# Fitting a Helical Minibinder to IalB

How can a small protein cover exposed aromatic and aliphatic side chains while also satisfying the charges and bare loop backbone around them? That was the problem posed by this site on invasion associated locus B (IalB) protein from Rhodobacterales. Nothing was measured at the bench: every structure and every effect on binding was a model's prediction.

The target sequence: MLRSLLIVAAFAAASPAAAFRAENGLTVEPVDNATFYIPWRGQSGARHFWCAAGDYVIRELGLPTSTDIYRYDAPVRQQGEGIRFGFDPNRATATGLLRVQGGKSLNAAYARTFCNERLFDR

The starting binder, 66 residues long: MEELRALLSPEQRAQLDKYRAKLEAQGVNTDRMARKMLRIFEKYGMTDEEKAAYIIDVIADYLESQ

In silico complex, binder last:
């Protein structure tokens, strides 16, 4: 009886996943297996959030480029509010983009294209 | 620009031609725009359907945001 096994019950607490840095410099914070959050970072518009979302889904999560991504939060206000994204269409809001057809999602490939340089130079 | 048009249905081509006129009236270099789009399509491995939607939606978004 000389060895007390102090089993500190290390709950297998889910460690917070490390934040991901997207190609455009935005941070993507995992929330759970199906939800992630992108903090607002000055001068961030809808296209910048979609770039980060697509990049995260493809590079960090390794999901197919055809994966549909949904925006969960109300339209971005003028400052301070980030956007949650995920894979549940029932939580979707408008994409924040003007679309010929309208829609509530972008697939990851399409979203990631917003990481590219300006298309509409003079 | 002909490479983008080749990806589109006849209705989408008519829409692109209208968009092209608006973009050029604003001084946008549409040949450079098209080359950038083609590089994006290759870089991200997009399907023909995705390419067509991208061309129309991204230009529409730009023109509506003016």
């Amino acid at each position: 009886m000389l060895r007390s096994l102090l089993i500190v019950a290390a709950f297998a607490a889910a460690s917070p996943a490390a934040a991901f840095r997207a190609e455009n410099g935005l941070t993507v914070e995992p929330v759970d297996n199906a939800t992630f959050y992108i903090p607002w970072r000055g001068q961030s518009g809808a296209r910048h959030f979609w770039c980060a979302a697509g990049d995260y889904v493809i590079r960090e999560l390794g999901l197919p480029t055809s994966t549909d991504i949904y925006r969960y939060d109300a339209p971005v206000r003028q400052q301070g509010e980030g956007i949650r994204f995920g894979f549940d269409p029932n939580r979707a809001t408008a994409t924040g983009l003007l679309r010929v057809q309208g829609g509530k999602s972008l697939n990851a490939a399409y979203a990631r294209t917003f990481c590219n340089e300006r298309l509409f130079d003079r | 620009m002909e490479e983008l048009r080749a990806l589109l249905s006849p209705e989408q081509r008519a829409q692109l031609d209208k968009y092209r006129a608006k973009l050029e009236a604003q001084g946008v270099n549409t040949d450079r725009m098209a080359r950038k789009m083609l590089r994006i399509f290759e870089k991200y491995g997009m399907t023909d359907e995705e390419k067509a939607a991208y061309i129309i939606d991204v230009i529409a978004d730009y023109l509506e945001s003016q």

At the outset, the binder's Leu23, Val28, Met33, Val58, Ile59 and Tyr62 surrounded the target's Phe120, while binder Asp61 formed a salt bridge with target Arg47. Each step made several changes to the running best binder.

## Around the target's Tyr110, Thr113 and Phe120

The first step put phenylalanine in place of Met46, a loop residue that rested on target Thr113, and threonine in place of Val58, which met target Phe114 and Phe120 from helix 4. This pair was predicted to outperform the starting design, and it became the running best.

Phe46 now lay against target Tyr110, Thr58 kept the contact with target Phe120, and binder Asp61 gained contact with target Ala46 and a hydrogen bond to the backbone of target Arg47. Pairing aromatic rings may have helped, though neither change was tested alone.

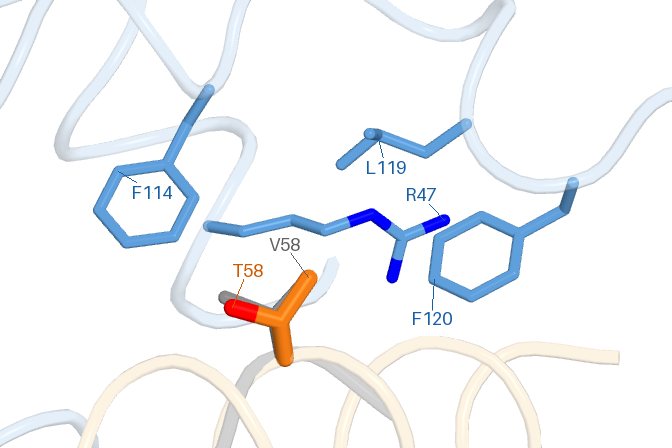
Threonine in place of Val58 near target Arg47, Phe114, Leu119 and Phe120, with the old binder laid onto the new pose, the old side chain gray, the new one orange and target residues blue. The close-ups each come from a single predicted structure, whose polar contacts are dashed; the description keeps to bonds found in a majority of the models.

Step two put arginine in place of Lys36, alanine in place of Tyr44 and glutamate in place of Asp57. On the target, the lysine had engaged Arg118, Leu119 and Asp121, the tyrosine had covered Ala109 and Thr113, and the aspartate had touched Leu97 and hydrogen-bonded to the Leu98 backbone. Set against the running best, the variant's computed binding was inferior.

Arg36 kept the salt bridge to target Asp121 but brought its charge close to target Arg118, Ala44 made no lasting contact, and Glu57 lost the backbone hydrogen bond. Any of these could have been costly.

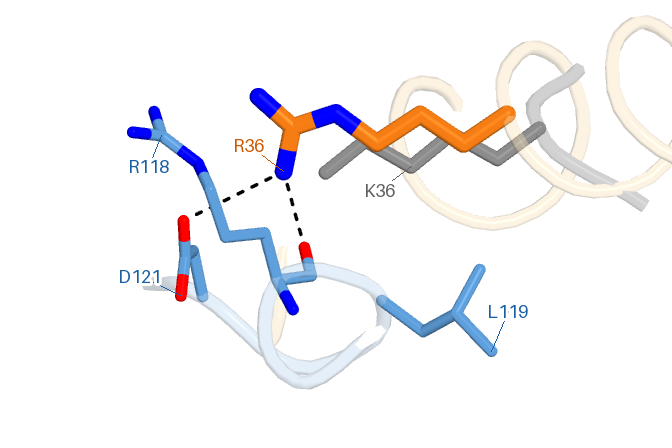
Arginine in place of Lys36, beside target Arg118, Leu119 and Asp121.

Next came histidine in place of Gln26, which grazed target Arg122, and glutamate in place of both Ile40 and Phe46, which covered target Thr113 and Tyr110 respectively. The binder with these changes was predicted to underperform the running best. It could not be placed reliably, so I can only suggest that carboxylates, which are costly to strip of water, were poor substitutes for nonpolar packing.

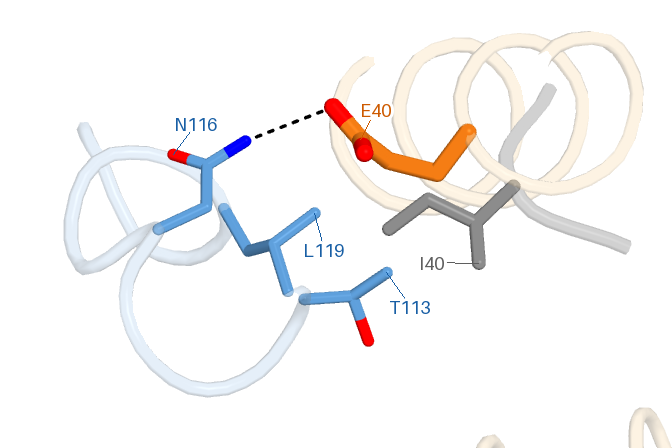
Glutamate in place of Ile40, with target Thr113, Asn116 and Leu119.

Step four, in helix 4, put alanine in place of Glu49, which brushed target Gln101, and aspartate in place of Glu50, which leaned on target Tyr110. The prediction classed this mutant as affinity-reducing. Asp50 still reached the tyrosine, Ala49 held no partner, and binder Asp61 lost its packing against target Gly45 and Ala46. The helix may have settled differently, but the local contacts explained little.

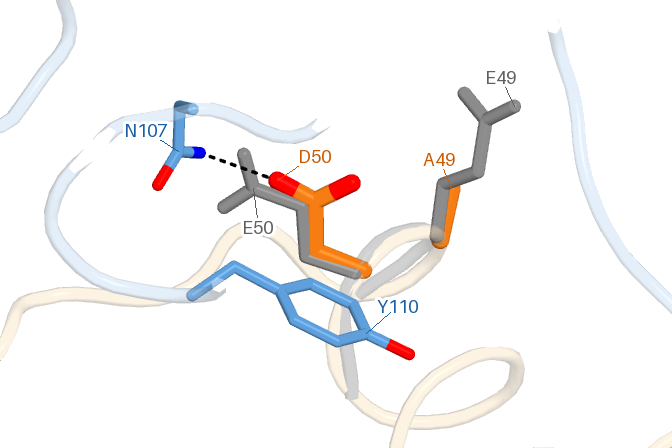
Aspartate in place of Glu50 and alanine in place of Glu49 near target Asn107 and Tyr110, with the old binder laid onto the new pose.

## Helix 4 and the binder's loops

Step five placed valine in place of Glu50, methionine in place of Ile59 and arginine in place of Tyr62. On the target, the glutamate had met Tyr110, the isoleucine had skimmed Phe120, and the tyrosine had lain against both Arg47 and Phe120. The predicted call was far worse. No dependable pose emerged, although trading a ring for a positive charge beside target Arg47 was a plausible liability.

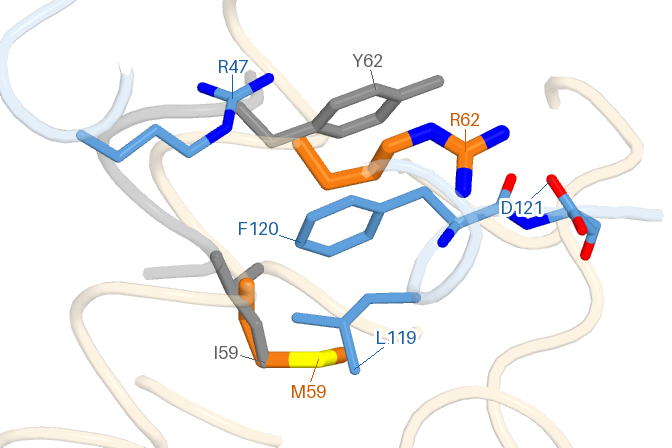
Arginine in place of Tyr62 and methionine in place of Ile59, laid onto the earlier pose with target Arg47, Leu119, Phe120 and Asp121.

Step six brought tryptophan in place of both Met33 and Asp61, and methionine in place of Tyr54. Met33 had touched target Leu119 and Phe120, and Tyr54 target Tyr110, Phe114 and Leu119. Asp61 had combined its salt bridge with hydrogen bonds to the backbone of target Ala46 and Arg47. In predicted standing, this set fell far below the running best. Its position was uncertain, but tryptophan could hardly have reproduced the aspartate's polar network.

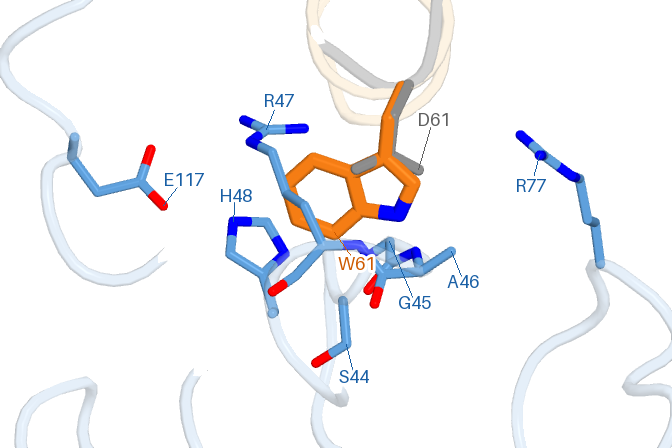
Tryptophan in place of Asp61, laid onto the earlier pose with target residues including Gly45, Ala46, Arg47 and Arg77.

Then came glutamine in place of Gly27, at the fringe of target Arg122; tryptophan in place of Ile40, over target Thr113; and valine in place of Asp57, the partner of the target's Leu98 backbone. Compared with the running best, modelled binding was inferior. There was no trustworthy complex to inspect. Valine's side chain could not have kept the hydrogen bond, and the tryptophan may have been too bulky.

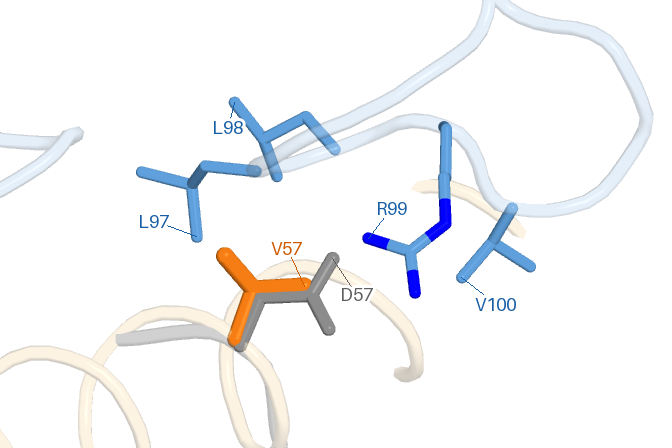
Valine in place of Asp57, laid onto the earlier pose with target Leu97, Leu98, Arg99 and Val100.

Step eight introduced phenylalanine in place of Leu23, methionine in place of Tyr44 and isoleucine in place of Glu49. On the target, the leucine had contacted Phe120, the tyrosine Ala109 and Thr113, and the glutamate, faintly, Gln101. This binder was expected to underperform the running best by a wide margin. Its placement was unresolved, leaving crowding around target Phe120 as only a guess.

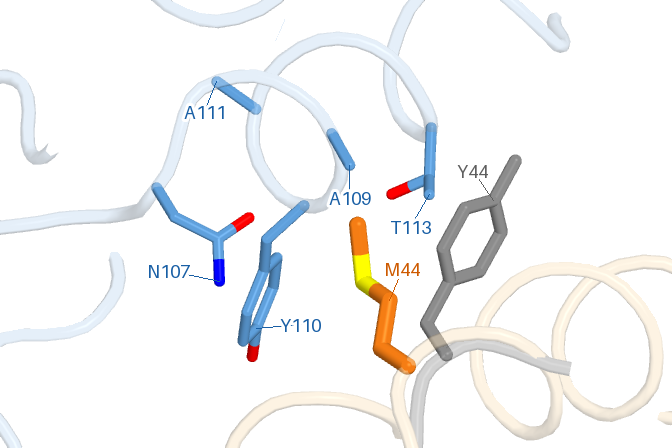
Methionine in place of Tyr44, laid onto the earlier pose with target residues including Ala109, Tyr110 and Thr113.

Step nine put arginine in place of both Gly27 and Glu50, and alanine in place of Glu64. The glycine had just reached target Arg122, Glu50 had rested on target Tyr110, and Glu64 had lacked a consistent partner. The mutant was classed as strongly reducing predicted affinity. It had no reliable pose, but every change made the binder more positive, which probably suited this arginine-rich site poorly.

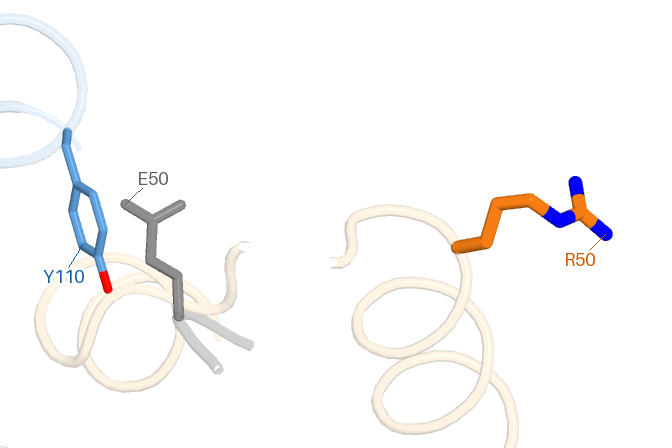
Arginine in place of Glu50, laid onto the earlier pose with target Tyr110.

## Along the target's Leu97 to Val100 loop

Step ten put methionine in place of Gln12, asparagine in place of Ala53 and isoleucine in place of Tyr54. The glutamine, in helix 2, had made no stable contact, the alanine had grazed target Leu98 and Val100, and the tyrosine had spanned target Tyr110, Phe114 and Leu119. The computed call was far better, and all three changes entered the running best.

Met12 and Asn53 both lay against target Arg99, with the asparagine hydrogen-bonding to it and also touching target Tyr110. Ile54 met target Tyr110 and Thr113, and its backbone hydrogen-bonded to that tyrosine. Binder Lys36, meanwhile, lost its salt bridge and sat near the like charge of target Arg118. An arginine offers both a nonpolar stem and polar groups, so engaging Arg99 in both ways may have mattered, as may the smaller residue at binder position 54.

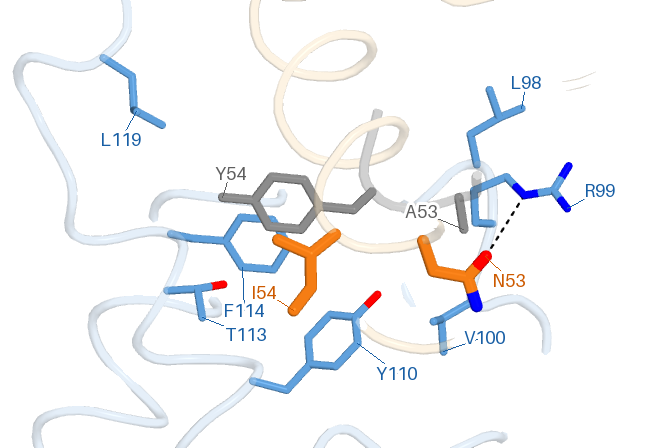
Isoleucine in place of Tyr54 and asparagine in place of Ala53, with target residues including Arg99, Tyr110 and Thr113.

Step eleven tried methionine in place of Tyr19, which lightly touched target Leu98, and alanine in place of Asp48, which had no regular target partner. This pair was predicted to match the running best and was not kept. Neither new residue held a contact, consistent with both positions being peripheral.

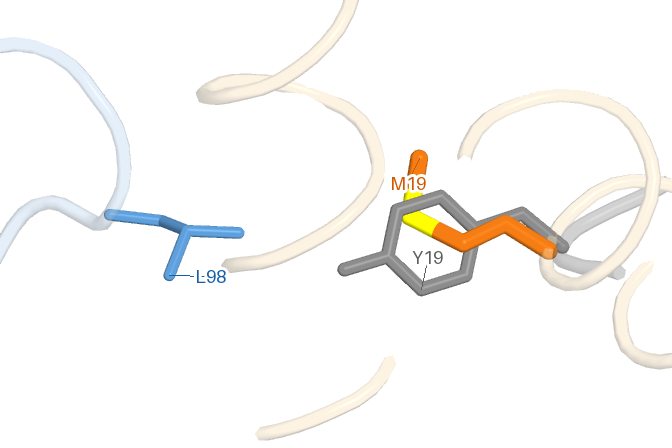
Methionine in place of Tyr19, near target Leu98.

Step twelve brought arginine in place of Gln15, serine in place of Asn53 and tyrosine in place of Asp61. On the target, the glutamine had brushed Leu98, the asparagine had engaged Arg99 and Tyr110, and the aspartate had held Ala46 and Arg47. Set against the running best, predicted binding was far inferior.

The binder shifted: Tyr61 hydrogen-bonded to the backbone of target Ser105 and Leu106, Ser53 only skimmed target Thr65, Arg15 found no steady partner, and binder Met12 left target Arg99. Losing the polar anchors probably let helix 4 slide, and its new contacts did not compensate.

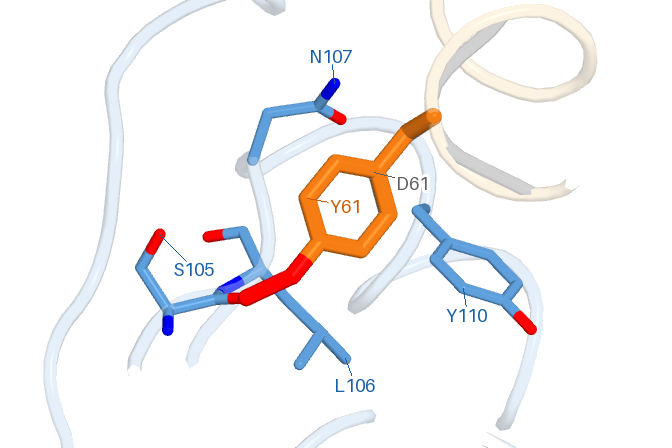
Tyrosine in place of Asp61 near target Ser105, Leu106, Asn107 and Tyr110, with the old binder laid onto the new pose.

## Helices 2 and 3 and the target's tail

Step thirteen put valine in place of Ala21 and glycine in place of Phe41, neither of which steadily touched the target. The resulting binder was predicted to underperform the running best.

The new residues also stayed off the interface. Elsewhere, salt bridges to target Arg99 and Arg77 appeared, while binder Gln26 and Asn53 lost their hydrogen bonds to target Arg122 and Arg99. The cause was presumably indirect, since glycine removes side-chain packing and both glycine and valine are weaker helix formers than the residues they replaced.

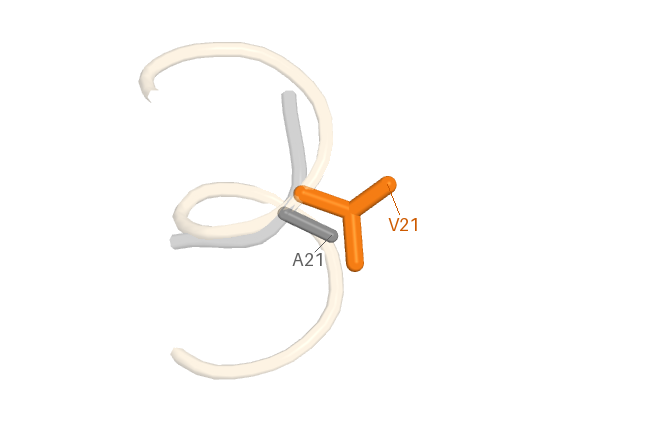
Valine in place of Ala21, with no target residue close enough to draw.

Next came arginine in place of Gln26, whose backbone hydrogen-bonded to target Arg122, and tyrosine in place of Val28, a loop residue against target Phe120. The model classed this mutant as affinity-reducing. Arg26 kept the bond and Tyr28 touched both target residues, but binder Leu23 lost target Phe120, and binder Asn29 lost its backbone pairing with target Asp121. The larger ring may have displaced its neighbors.

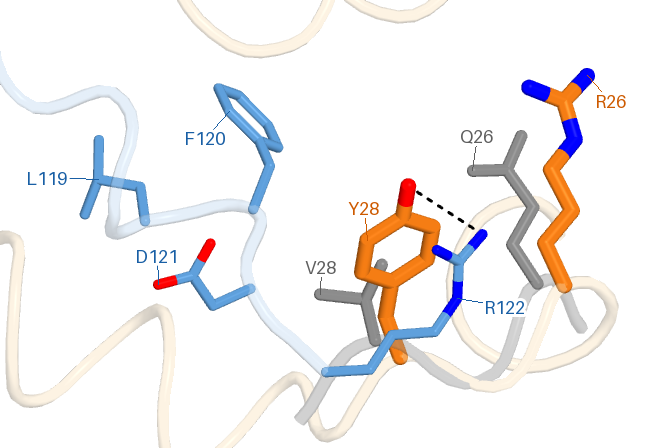
Tyrosine in place of Val28 and arginine in place of Gln26, with target Leu119, Phe120, Asp121 and Arg122.

Step fifteen put alanine in place of Lys18, methionine in place of Tyr19 and serine in place of Lys36. Lys18 had no lasting target contact, and Tyr19 grazed target Leu98. Lys36 touched target Leu119 and hydrogen-bonded to the backbone of target Arg118, close to that residue's positive charge. This binder was predicted to outbind the running best, and it took over.

Ala18 and Met19 held no target contact, and Ser36 only brushed target Asn116 and Leu119. Relief of charge repulsion was a reasonable inference, especially as Met19 had appeared in a neutral pair earlier, but the serine was never tested alone.

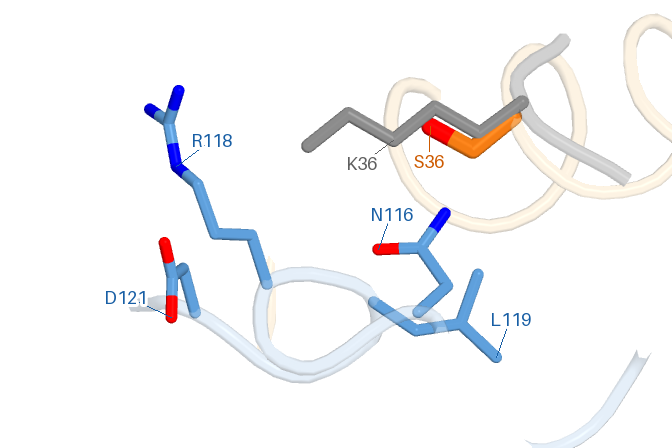
Serine in place of Lys36, with target Asn116, Arg118, Leu119 and Asp121.

Step sixteen introduced isoleucine in place of Glu24, glycine in place of Phe41 and alanine in place of Asp48, all at positions without a stable target partner. The set's predicted standing was far below the running best. The new residues gained no contacts, and binder Ile54 lost target Thr113, which hardly explained so large a drop. Both variants carrying Gly41 had fared worse, suggesting that Phe41 supported the binder's fold.

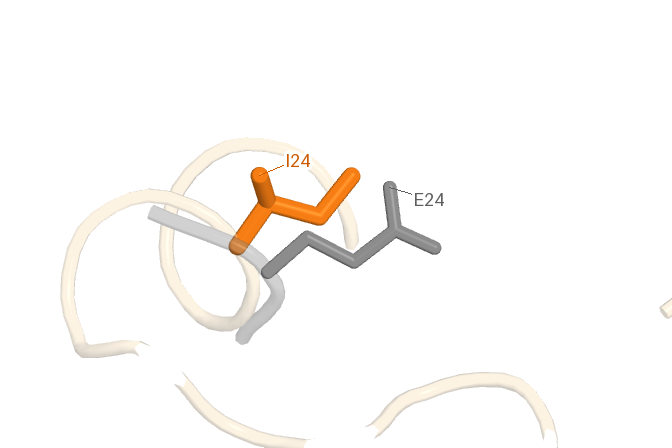
Isoleucine in place of Glu24, with no target residue near enough to show.

## The whole interface

The overall best was the design from step fifteen, predicted to bind far better than the start. It carried Met12, Ala18, Met19, Ser36, Phe46, Asn53, Ile54 and Thr58.

Its sequence: MEELRALLSPEMRAQLDAMRAKLEAQGVNTDRMARSMLRIFEKYGFTDEEKANIIIDTIADYLESQ

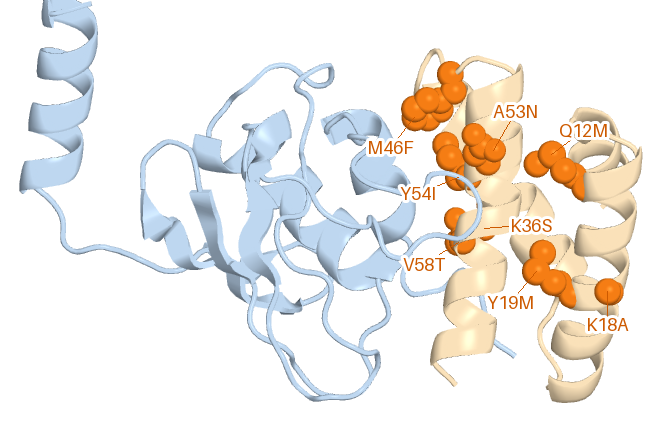
The final complex, with the target pale blue, the binder pale orange and side chains that differ from the start as orange spheres.

So what did this target want? The predictions favored a close-fitting, largely nonpolar cradle for its Leu119 and Phe120, built from binder Leu23, Val28, Met33, Met37, Thr58, Ile59 and Tyr62. Over the target's Ala109, Tyr110 and Thr113, they favored rings at binder positions 44 and 46, isoleucines at 40 and 54, and glutamate at 50. The target's loops were best served by short polar side chains: binder Asn53, supported by Met12, at target Arg99; binder Asp57 on the backbone of target Leu98 to Val100; and binder Asp61 at target Ala46 and Arg47. A small neutral residue appeared to suit binder position 36.

Because changes always came in groups, these preferences remained inferences. Within that limit, the predictions argued against adding positive charge near the target's arginines, replacing the anchoring aspartates, forcing larger rings into the cradle, or putting glycine in place of the binder's Phe41.